# Swapping antibody side chains against a Micrococcales PIN domain

A surface that mixes hydrocarbon side chains with acids and bases poses an awkward problem: a binder must cover the greasy parts without stranding charges away from water. This antibody Fv faced such a site on a PIN domain-containing protein from Micrococcales.

Target sequence: MILLDTHVALWLLHDPGRIGPSARRALESAATVYFSPISLVETSVKRMIGRIDVPDDLDRIFVEQGLVALPLTPEHAVGVERFTSLARHDPFDRVLLAQAAVERCQLATADRRLLDLDLDWVIDARS

Starting Fv: VH: EVQLQESGTELVKPGASVKISCKASGYTYEDDTMHWVKQRPEQGLEWIGYIELNDGDTKYNEKFKVKATLTADQSSSTAYMQLNSLTSEDSAVYFCKRSSVERILRDYWGQGTTLTVSS VL: DIELTQSPSSLSASLGGKVTITCKASQDISKNLGWYQHKPGKGPRLLIHYSDTLVPGIPSRFRGSGSGRDYSFSISNLEGGDIATYYCLQTLDGFTFGGGTKLEIK

Numbering is sequential along each chain, not by an antibody scheme. Nothing was measured: the structures were predicted, and each effect reflects a model's assessment of the interface. Each variant was compared with the parent sequence, the best design up to that point.

## Heavy tyrosine 27 to arginine and heavy serine 99 to valine

This pair was predicted to impair binding and was dropped. In CDR-H1, Tyr27 had no steady contact, whereas arginine lay against target Arg51, bringing two positive charges together. CDR-H3 position 99 only grazed target His14 with either side chain. Repulsion may have contributed, but the variant did not separate the swaps.

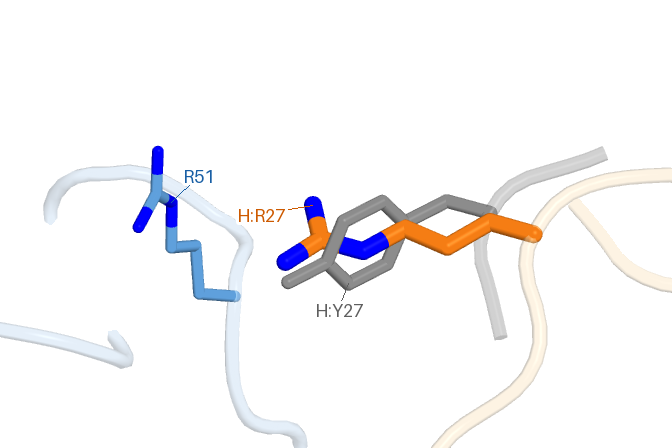
Heavy tyrosine 27 to arginine near target Arg51, with the old side chain gray, the new one orange and the target blue. Dashes in these pictures mark polar contacts in a single prediction; only those that persist from model to model count as bonds in the text.

## Heavy arginine 103 to leucine and light asparagine 32 to leucine

By the model, this variant was far more likely to bind, and it became the parent sequence. Heavy position 103, in CDR-H3, gave up a salt bridge to target Asp53. In CDR-L1, Asn32 had only skimmed the surface, while leucine settled against target Leu13 and Pro16. Elsewhere, heavy Tyr50 gained contact with target Arg18, and light Thr91 hydrogen-bonded to the backbone of target His14. Covering a nonpolar patch plausibly helped, although either swap could have contributed.

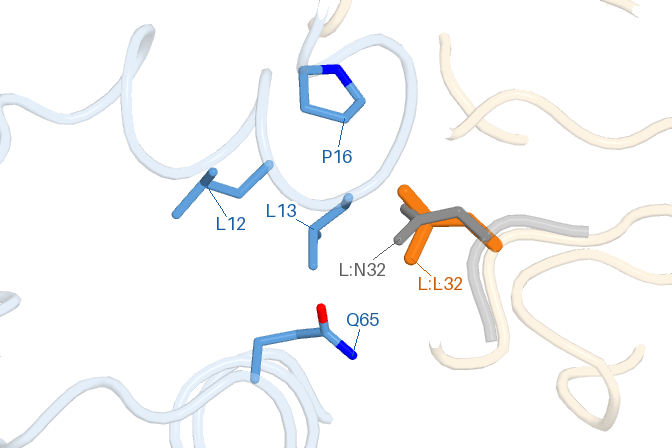
Light asparagine 32 to leucine, with target Leu12, Leu13, Pro16 and Gln65.

## Heavy isoleucine 104 to lysine and heavy leucine 105 to glutamine

These CDR-H3 swaps ranked far lower and were discarded. The original residues had together covered target Leu13, His14, Val54 and Pro55, and both formed backbone hydrogen bonds with target Asp53. The model could not place the variant reliably, so its contacts were unknown. Pushing charged and polar groups onto a largely nonpolar surface was a likely cost.

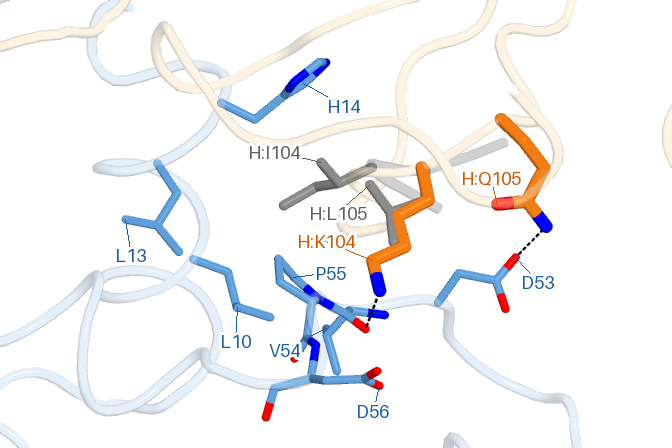
Heavy isoleucine 104 to lysine and leucine 105 to glutamine, with target Leu13, His14, Asp53, Val54 and Pro55.

## Light leucine 32 to alanine

Alanine was predicted to impair binding severely, so leucine stayed. The lone methyl group no longer reached target Leu13 and Pro16, and two light-chain hydrogen bonds to target Gln65 disappeared. New contacts from light His49 and Leu92 did not compensate. This single swap showed that the leucine mattered, probably by filling space over the patch.

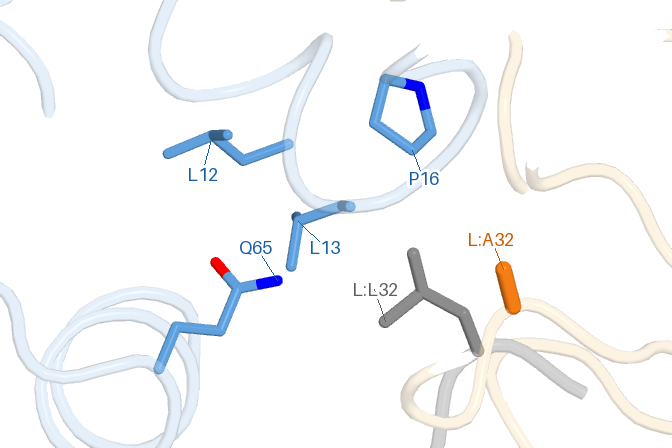
Light leucine 32 to alanine beside target Leu13, Pro16 and Gln65.

## Heavy tyrosine 50 to tryptophan and heavy leucine 105 to tyrosine

The model judged this variant less likely to bind, and neither swap was kept. Trp50 in CDR-H2 still rested on target Arg18, while Tyr105 in CDR-H3 preserved leucine's contacts with target Asp53, Val54 and Pro55. Heavy Thr33 even gained a hydrogen bond to target Arg18. Both replacements were bulkier, but the contacts did not explain the decline.

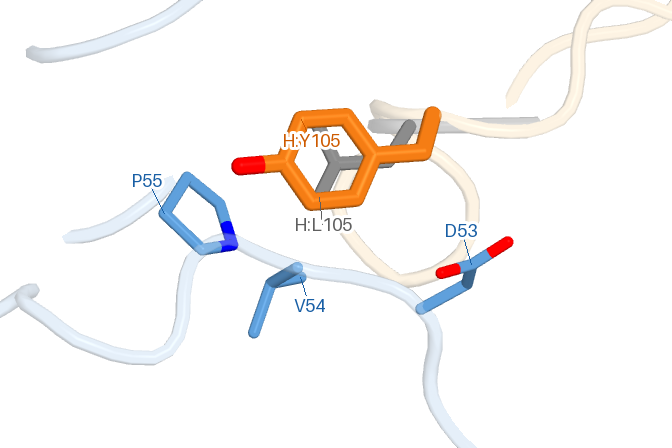
Heavy leucine 105 to tyrosine, with target Asp53, Val54 and Pro55.

## Light leucine 32 to glutamate

Glutamate ranked far below the parent sequence and was rejected. It still reached target Leu13 and Pro16, but light-chain hydrogen bonds to target Glu64 and Gln65 were lost. Reach alone was evidently insufficient. A carboxylate is costly to pull out of water, and these nonpolar side chains presumably offered little in return.

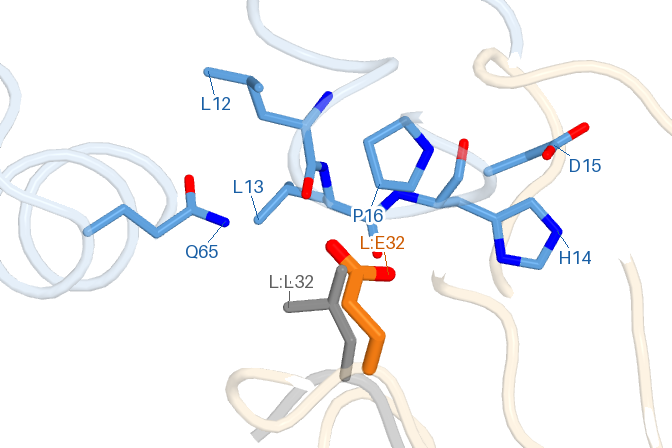
Light leucine 32 to glutamate near target Leu13, Asp15, Pro16 and Gln65.

## Light threonine 53 to tyrosine

This CDR-L2 swap was predicted to improve binding and was carried forward. Threonine had contacted only target Pro55. Tyrosine extended along target Pro55, Asp56 and Asp57, hydrogen-bonding to both the backbone and side chain of Asp56. Its broad ring and polar tip apparently suited a loop where a proline adjoins acids, even though heavy Ile104 lost contact with that proline.

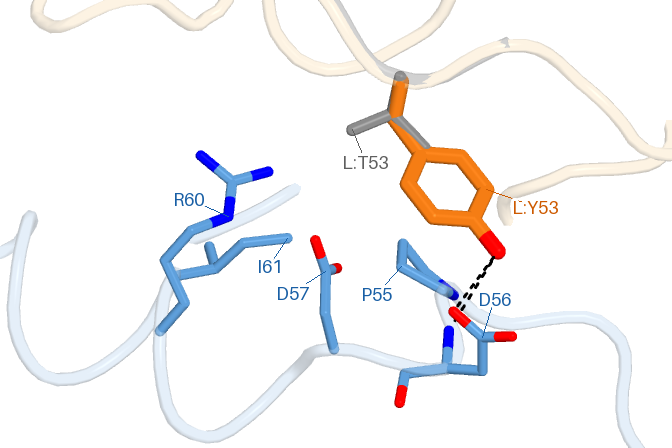
Light threonine 53 to tyrosine, with target Pro55, Asp56 and Asp57.

## Heavy threonine 33 to aspartate and light tyrosine 53 to methionine

Together these ranked lower, leaving the parent sequence unchanged. In CDR-H1, Asp33 turned a marginal contact with target Arg18 into a salt bridge. Light Met53 lay against target Pro55 and Ile61 but lacked tyrosine's hydrogen bonds to target Asp56. That loss may have outweighed the new charge pair.

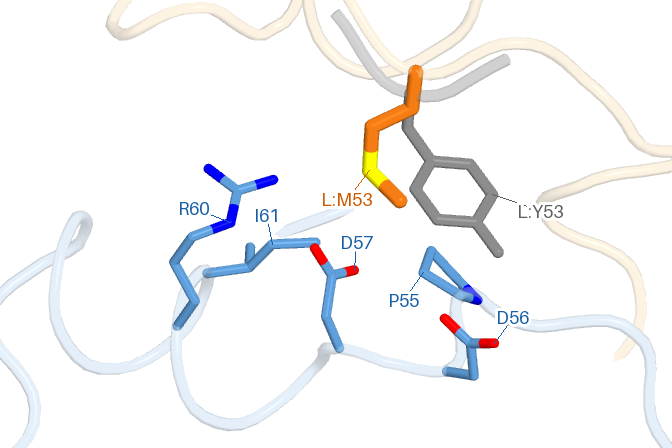
Light tyrosine 53 to methionine beside target Pro55, Asp56 and Ile61.

## Light leucine 92 to methionine

Predicted binding was essentially unchanged, and leucine was retained. Both side chains at this CDR-L3 position merely brushed target Pro16 and Gly17, so exchanging one nonpolar group for another probably had little to act on.

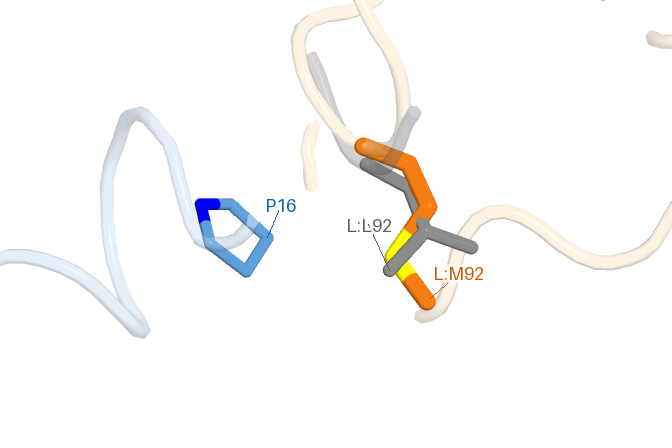
Light leucine 92 to methionine near target Pro16.

## Heavy glutamate 102 to tyrosine

The variant ranked about level with the parent sequence and was not adopted. This CDR-H3 residue lost its salt bridge to target Lys46 but gained contact with target Leu10. It kept its contact with target Ile52 and its hydrogen bonds to target His7 and the Asp53 backbone. Added packing may have balanced the lost ion pair.

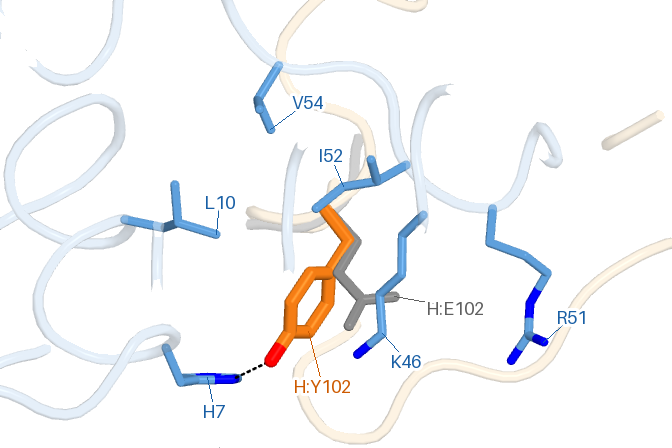
Heavy glutamate 102 to tyrosine, with target His7, Leu10, Lys46 and Ile52.

## Heavy tyrosine 29 to alanine

Removing this CDR-H1 ring left the Fv about as likely to bind, by the model, and the swap was set aside. Tyrosine had scarcely reached target Arg51 and alanine made no steady contact, suggesting a peripheral position.

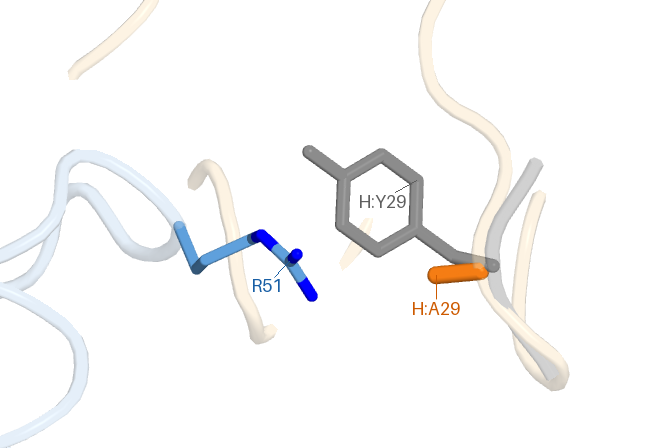
Heavy tyrosine 29 to alanine near target Arg51.

## Heavy aspartate 55 to glutamine and heavy isoleucine 104 to threonine

The ranking hardly moved, so the parent sequence stood. In CDR-H2, Gln55 lacked aspartate's salt bridge to target Arg126. Heavy Thr104 lost contact with target Leu13 and Val54 but kept His14 and the backbone bond to Asp53. Position 104 thus appeared to tolerate a smaller, uncharged residue that preserved the backbone pairing.

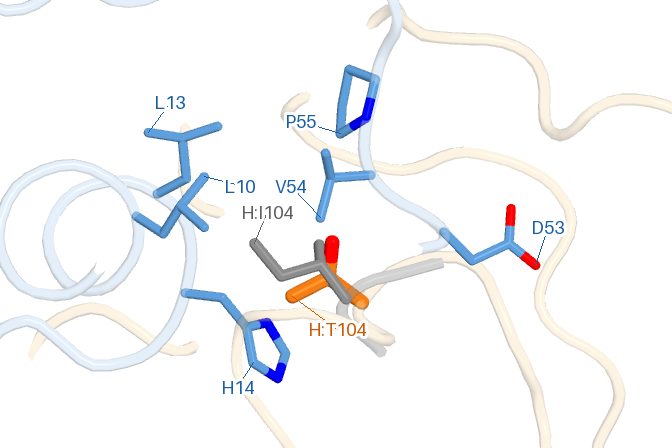
Heavy isoleucine 104 to threonine, with target Leu13, His14, Asp53 and Val54.

## Heavy tyrosine 27 to arginine and light serine 30 to glutamate

This combination had little predicted effect and was not kept. Heavy Tyr27 by now touched and hydrogen-bonded to target Arg51; arginine also touched it and bonded to its backbone, despite the like charge. In CDR-L1, Glu30 retained serine's bond to target Gln65, made through the binder's main chain. Arginine at heavy 27 was therefore not always a liability.

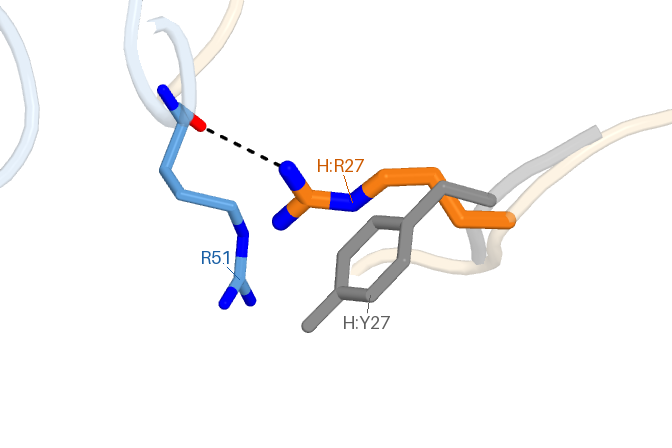
Heavy tyrosine 27 to arginine beside target Arg51.

## Light histidine 49 to asparagine and light phenylalanine 95 to glycine

The model found this variant far less likely to bind, and it was dropped. Framework His49 had lightly touched target Leu13, His14 and Pro55, while asparagine grazed only His14. In CDR-L3, glycine removed the ring that had rested on target Asp15. A salt bridge from light Asp52 to target Arg60 also vanished. Lost packing and a looser loop were plausible causes, but neither swap was tested alone.

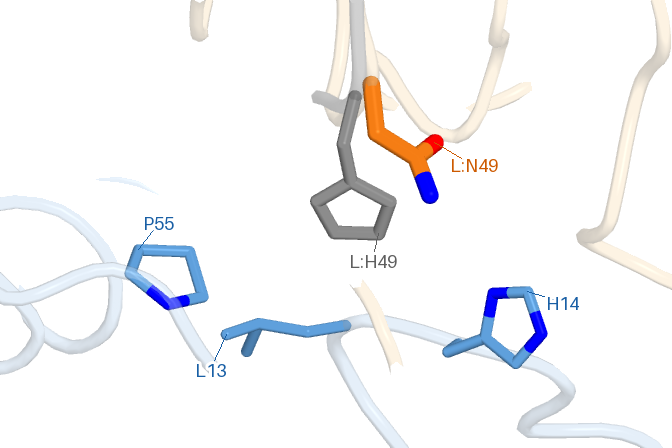
Light histidine 49 to asparagine, with target Leu13, His14 and Pro55.

## Heavy threonine 33 to aspartate and light threonine 91 to isoleucine

Binding was predicted to improve, and both swaps were kept. Heavy Asp33 again formed a salt bridge with target Arg18, though close to the like-charged target Asp15. In CDR-L3, Ile91 gave up threonine's hydrogen bond but stayed against target His14, which heavy Val101 now also contacted. Charge pairing and a more nonpolar setting for that histidine may both have helped; their shares were unresolved.

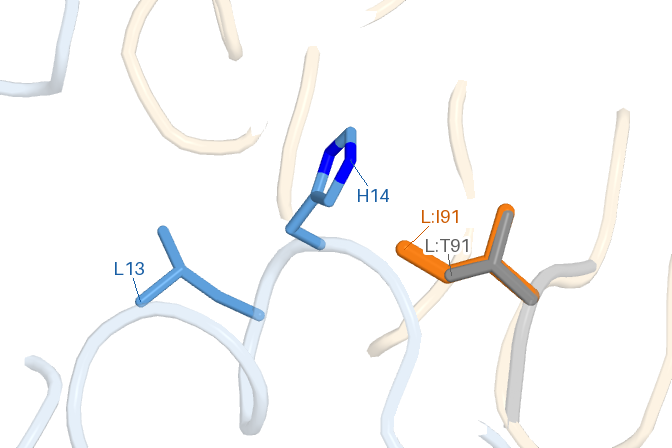
Light threonine 91 to isoleucine beside target Leu13 and His14.

## The resulting design

That last variant was the best overall, ranking far higher than the start with a confidently predicted interface. It carried heavy Asp33 and Leu103 with light Leu32, Tyr53 and Ile91.

Final Fv: VH: EVQLQESGTELVKPGASVKISCKASGYTYEDDDMHWVKQRPEQGLEWIGYIELNDGDTKYNEKFKVKATLTADQSSSTAYMQLNSLTSEDSAVYFCKRSSVELILRDYWGQGTTLTVSS VL: DIELTQSPSSLSASLGGKVTITCKASQDISKLLGWYQHKPGKGPRLLIHYSDYLVPGIPSRFRGSGSGRDYSFSISNLEGGDIATYYCLQILDGFTFGGGTKLEIK

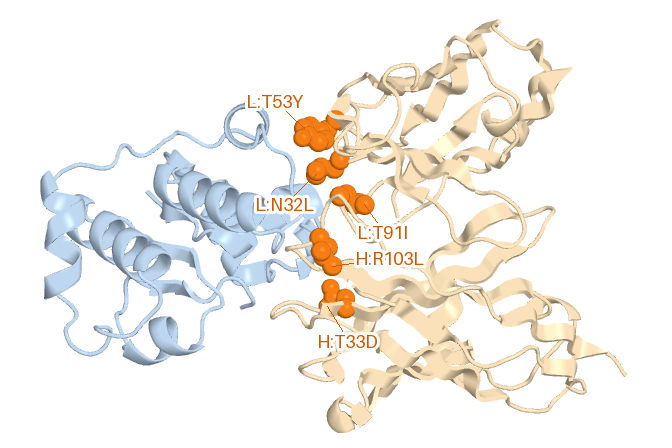
The whole final complex, with the target pale blue, the binder pale orange and side chains that differ from the start as orange spheres.

## What this target wants from a binder

The predictions most clearly favored a sizeable nonpolar residue at light 32, over target Leu13, and tyrosine at light 53, along target Pro55 to Asp57. The modelled core placed heavy Val101, Ile104 and Leu105 on largely nonpolar surface, with heavy 102, 104 and 105 bonded backbone to backbone with target Asp53. Heavy-chain acids met target Arg18 and Arg126. Heavy Asp33, heavy Leu103 and light Ile91 were favored only within paired swaps.

The predictions argued against alanine or glutamate at light 32. They also disfavored lysine with glutamine at heavy 104 and 105, bulkier aromatics together at heavy 50 and 105, and losing light His49 and Phe95 at once. Several individual salt bridges, by contrast, could be given up at little predicted cost.